Mutating a minibinder against a DUF6933 domain-containing protein

The target was a DUF6933 domain-containing protein from Thermodesulfobacteriota, possibly a single domain of it.

Target sequence: MHFHLSGNAASDLKIVRFEDFSGSADAFRQHWYVHRVTMQRRKHVIVMEESTRYALLFCRVTQPFFKNFPEFFADTLWRHIVSLCAVPTARFGSIQAMTTDMCSENIYHKGLNRSVQAHIRDSFLTLECYLLHEPPINLARQEDVFQMNIRINETPRTRYGEKNYIWSLREFQRLWCEHLGVAAVRG

Starting minibinder: MSIFSASKEEIEELIREANEEEFTPEEEAFIEEYAEELVEITGISYDRARAQAVINLKILRAEEAR

Every structure and binding effect described here came from computer prediction rather than measurement.

1. The first candidate carried the binder mutations S5V and R48K, and it ranked higher than the starting design. At loop position 5, serine's hydrogen bond to target E154 gave way to valine packing against E154 and L169. In helix 3, lysine kept arginine's salt bridge to target E143. The extra nonpolar contact may have helped, although binder M1 lost touch with target G187, and binder F4 with target I150. This became the working design.

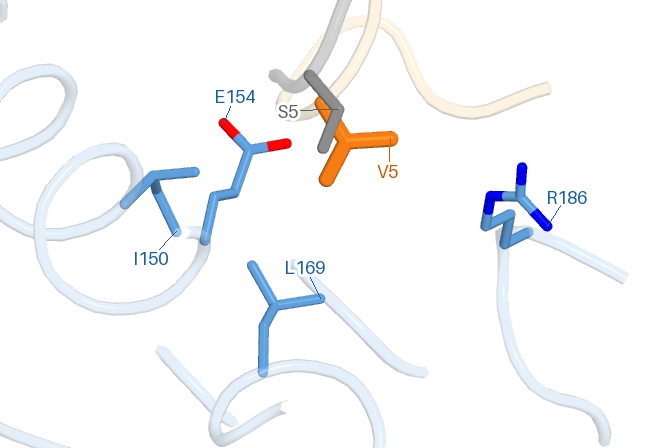
S5V near target I150, E154, L169 and R186, with the old side chain in gray, the new one in orange and target residues in blue. These views use one predicted model apiece and draw its polar contacts as dashes; the text counts only contacts that most of the models share.

2. With I44R and Q52I, the predicted effect was strongly negative. Loop residue I44 had rested against target E143, while Q52 in helix 3 only grazed target V185. Arginine might seem a natural partner for glutamate, but the model could not place this binder reliably, leaving no new contacts to interpret. Neither mutation was kept.

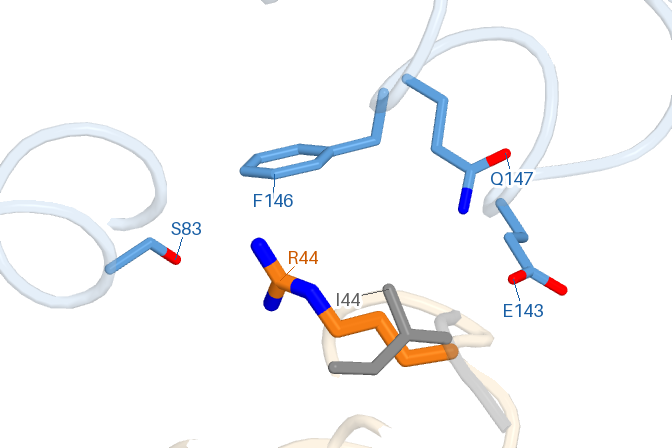
I44R laid onto the earlier design's pose, with target S83, E143, F146 and Q147.

3. L60R and E63K together scored far below the working design and were discarded. These helix 3 positions had lain against target P88 and A183, respectively. Positive charges are plausibly a poor match for such small nonpolar residues, but the binding pose was too uncertain to confirm that.

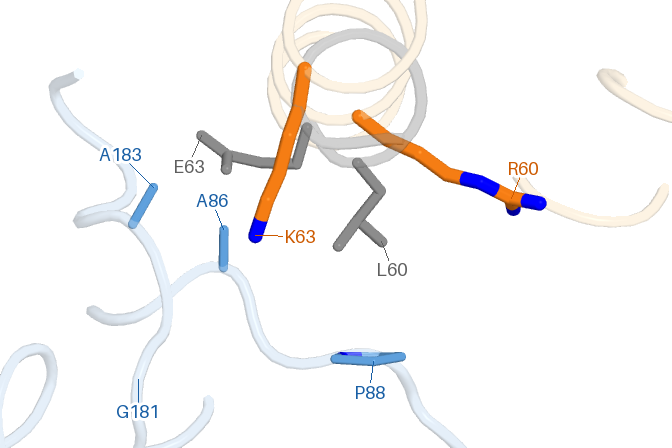
L60R and E63K beside target A86, P88, G181 and A183.

4. Combining Y34M with L60I made the binder more likely to bind, by the model. In helix 2, tyrosine had hydrogen-bonded to the backbone of target V87 and packed against V87, T89 and F92; methionine retained only T89. Isoleucine at 60 kept target P88 and added A86, suggesting that its branched shape suited this loop. Elsewhere, binder E33 settled against target T89, binder F4 gained a backbone hydrogen bond to target Q147, and binder M1 regained target G187. Both mutations entered the working design, with their separate contributions unknown.

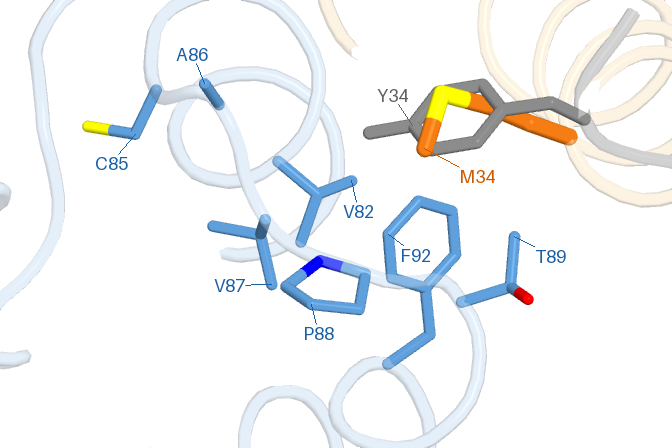
Y34M among target V82, C85, A86, V87, P88, T89 and F92.

5. The pair G43N and E63F ranked much lower and was dropped. Loop residue G43 had only brushed target Q142 and E143, and E63 had contacted target A183. No dependable pose emerged. Glycine may have allowed a turn the binder needed, or phenylalanine may have been too bulky, but the contacts could not settle it.

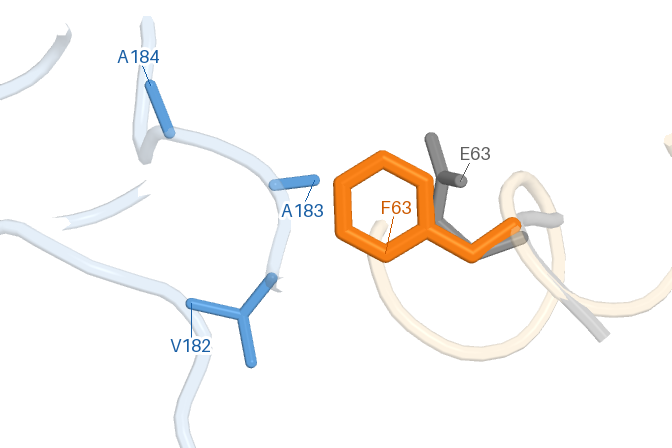
E63F laid onto the earlier design's pose, with target V182, A183 and A184.

6. F4Q with T42I was predicted to be highly deleterious. Glutamine at 4 still reached target F146 and I150 but lost S83 and the backbone hydrogen bond to Q147. Isoleucine at 42, in helix 2, added target S83 to threonine's contact with F146. Binder M1 also lost its hold on target R186 and G187, and binder E40 its backbone hydrogen bond to target R79. Removing an aromatic ring from a greasy patch was a plausible cause. The working design stayed unchanged.

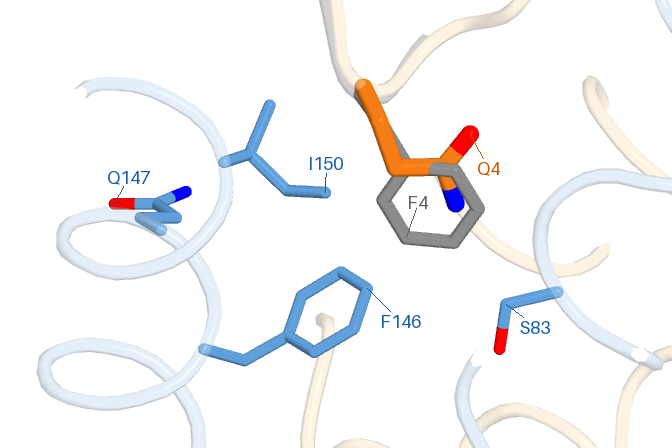
F4Q against target S83, F146, Q147 and I150.

7. A candidate bearing I41M and E63A scored well below the working design, by a wide margin, and was set aside. I41 in helix 2 had nestled against target W78, R79 and F92, with its backbone hydrogen-bonded to R79 and Q142. A flexible methionine might fill that site less snugly, but the new pose was unreliable, and shortening E63, which had touched target A183, could also have mattered.

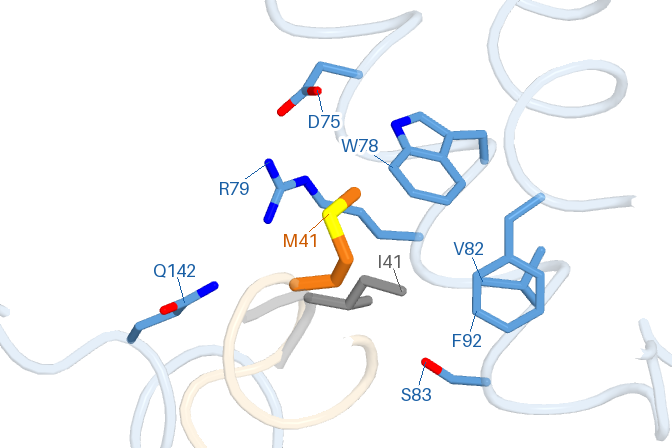
I41M laid onto the earlier design's pose, with target D75, W78, R79, V82, S83, F92 and Q142.

8. For I44A and K48R, the predicted effect was negative. Arginine preserved the salt bridge to target E143, but alanine hardly reached that glutamate, which isoleucine had packed against. Binder I41 picked up target V82, while binder F4 lost target S83 and its backbone bond to Q147. Reduced packing may explain the decline, though the return to arginine could have contributed. The working design retained I44 and K48.

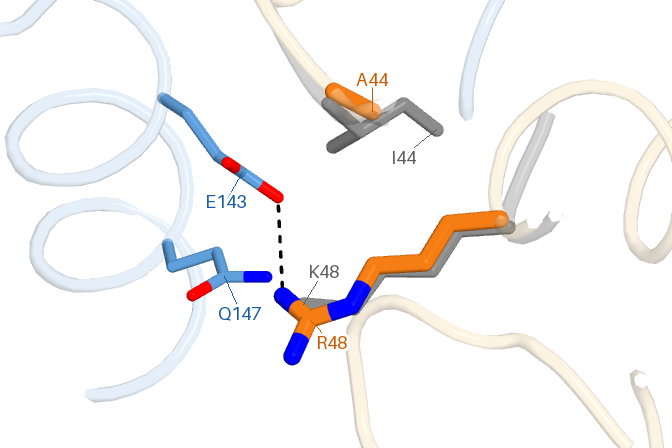
K48R and I44A beside target E143 and Q147.

9. N56L plus I60V left the binder far less likely to bind, by the model. In helix 3, leucine packed on target A86, which asparagine had only skimmed. Valine, however, made no lasting target contact, apparently being too short to replace isoleucine on A86 and P88. Binder E63 came away from target A183, and the backbone bonds from binder M1 to target R186 and binder F4 to target Q147 disappeared. Neither mutation went forward.

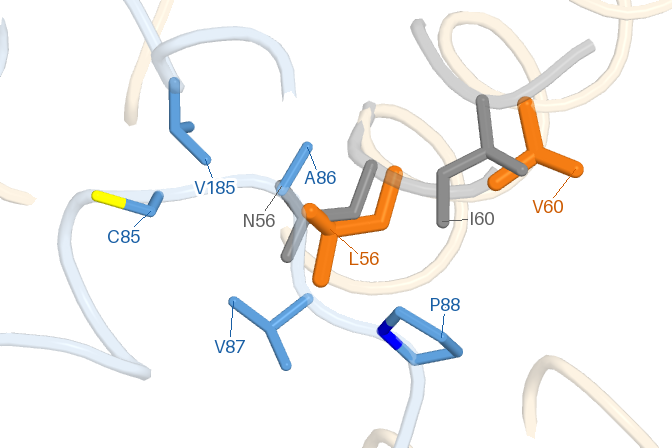
N56L and I60V near target C85, A86, V87, P88 and V185.

10. E33G and I41Y ranked far lower as a pair and were rejected. E33 in helix 2 had hydrogen-bonded to and packed on target T89, while I41 occupied the site formed by target W78, R79 and F92. Glycine tends to destabilize helices and tyrosine may have overfilled the site, but without a trustworthy pose both explanations remained guesses.

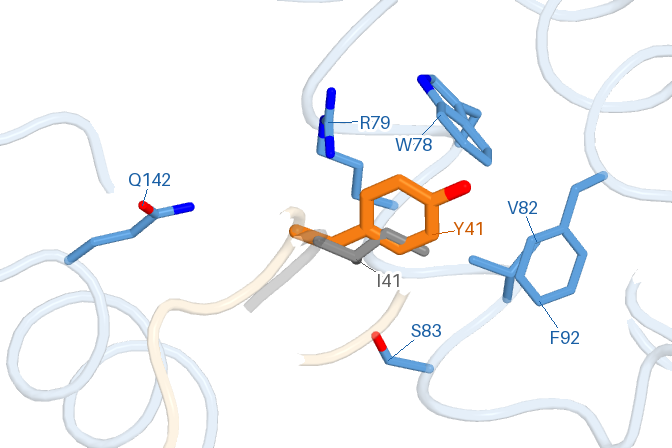
I41Y among target W78, R79, V82, S83, F92 and Q142.

11. M1L with E33D was predicted to be roughly neutral. Aspartate kept both the hydrogen bond and the packing at target T89. Leucine at the binder's N-terminus lost methionine's backbone bond to target R186 and its contact with G187, which suggested that these terminal interactions were dispensable. The working design kept M1 and E33.

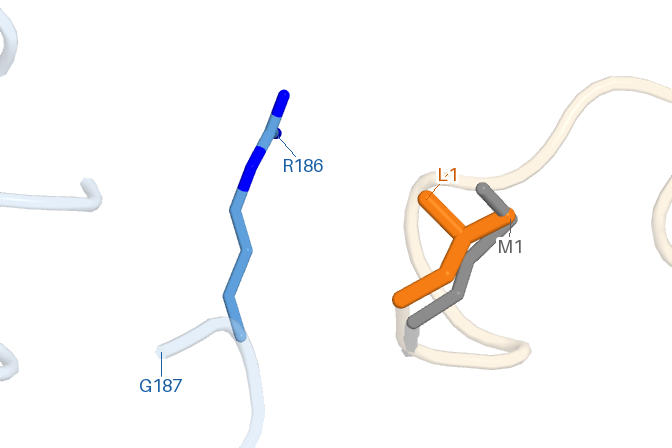
M1L next to target R186 and G187.

12. M34Y and I60Q had a large negative predicted effect. The restored tyrosine recovered its contacts with target V87 and F92, including the hydrogen bond to the V87 backbone, but glutamine held on to neither target A86 nor P88. Binder E33 stopped packing on target T89, and binder F4 lost its bond to target Q147. Tyrosine's extra contacts seemingly could not offset these losses, and M34 and I60 stayed.

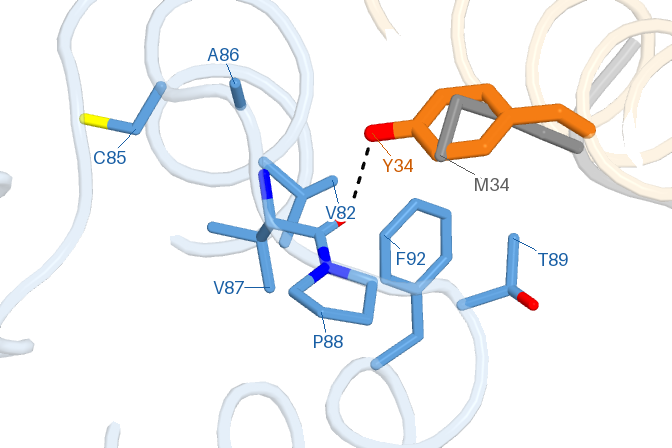
M34Y among target V82, C85, A86, V87, P88, T89 and F92.

13. Paired with E37L, F4Q scored far below the working design. Leucine in helix 2 lay against target T89 and F92 just as glutamate had, and binder I41 gained target V82. Glutamine at 4 again lost target S83 and the bond to Q147. A second steep drop with a different partner mutation pointed toward the missing ring, without isolating it. Both mutations were left behind.

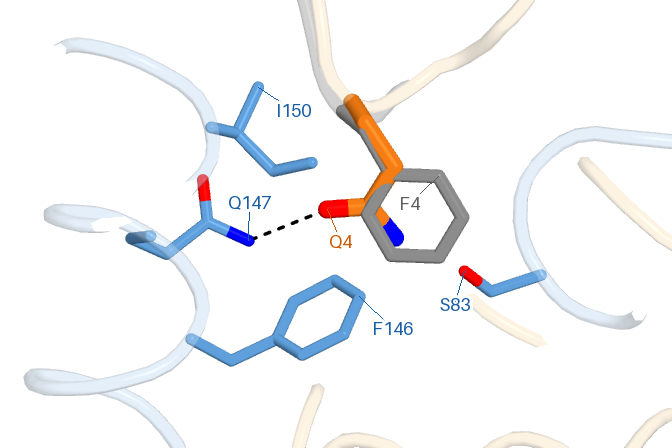
F4Q against target S83, F146, Q147 and I150.

14. The model rated E33N with I60Q much less likely to bind, so the working design stood. Asparagine kept the hydrogen bond to target T89 but not the packing. Glutamine lost target A86 and scarcely touched P88. Together with candidates 9 and 12, this suggested that position 60 needed a nonpolar side chain with enough reach.

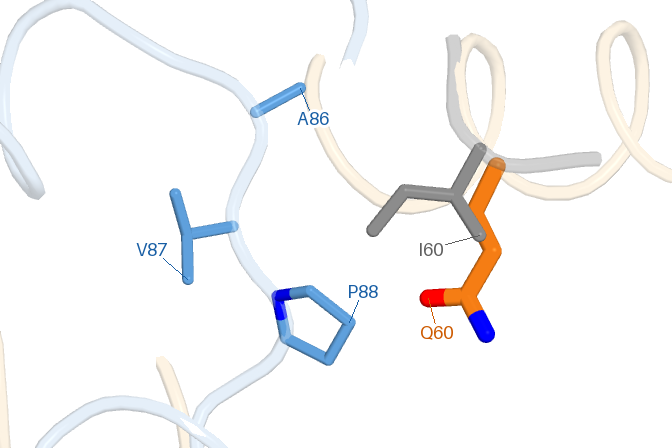
I60Q beside target A86, V87 and P88.

15. F4Y and V5Q were predicted to be beneficial together. Tyrosine preserved the ring's packing on target S83, F146 and I150, although the backbone bond to Q147 disappeared. Where valine had by then touched only target E154, glutamine packed on E154 and L169 and hydrogen-bonded to E154 and the G187 backbone. Its length and amide tip seemed to combine the advantages of serine and valine. Binder I41 gained target V82, while binder M1 lost its backbone bond to target R186. Both mutations were adopted.

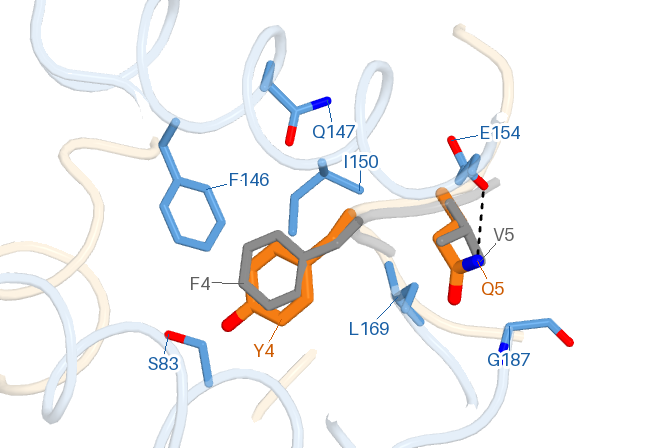
F4Y and V5Q with target S83, F146, Q147, I150, E154, L169 and G187.

Candidate 15 was the best design overall. It carried F4Y, S5Q, Y34M, R48K and L60I, ranked far higher than the starting design and had a confidently predicted interface.

Final minibinder: MSIYQASKEEIEELIREANEEEFTPEEEAFIEEMAEELVEITGISYDKARAQAVINLKIIRAEEAR

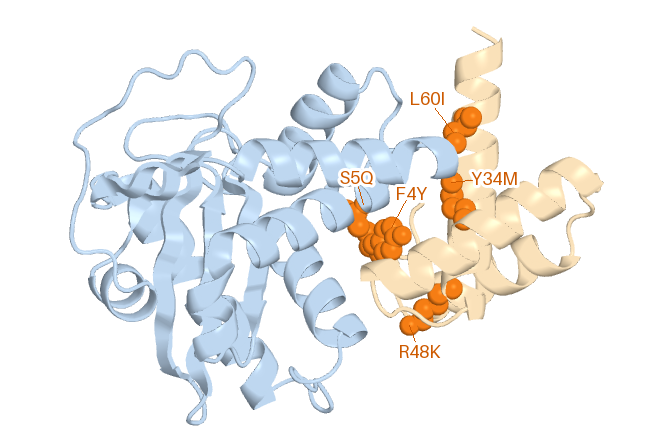
The whole final complex, with the target in pale blue, the binder in pale orange and side chains that differ from the start as orange spheres.

Since mutations always came in pairs, the preferences at individual positions were inferred. In the binder's N-terminal loop, the predictions favored an aromatic ring at 4 against target S83, F146 and I150, and a long polar side chain at 5 reaching target E154, L169 and G187. Binder S2 added a backbone bond to target R186.

Along helix 2, they favored keeping I41 against target W78, R79, V82 and F92, with the backbones of binder E40 and I41 bonded to target R79 and Q142. An acidic residue at binder position 33, along with M34 and E37, covered target T89, and binder T42 met target F146. Target E143 was best served by a bulky nonpolar residue at binder position 44 and a positive charge at 48. In helix 3, the predictions favored isoleucine at 60 over target A86 and P88, flanked by binder I59 on A86 and binder E63 on target A183.

The predictions argued against glutamine at 4, shorter, polar or charged residues at 60, and alanine or arginine at 44. Every candidate that replaced I41 or E63 also lacked a reliable pose, so the model favored leaving both in place.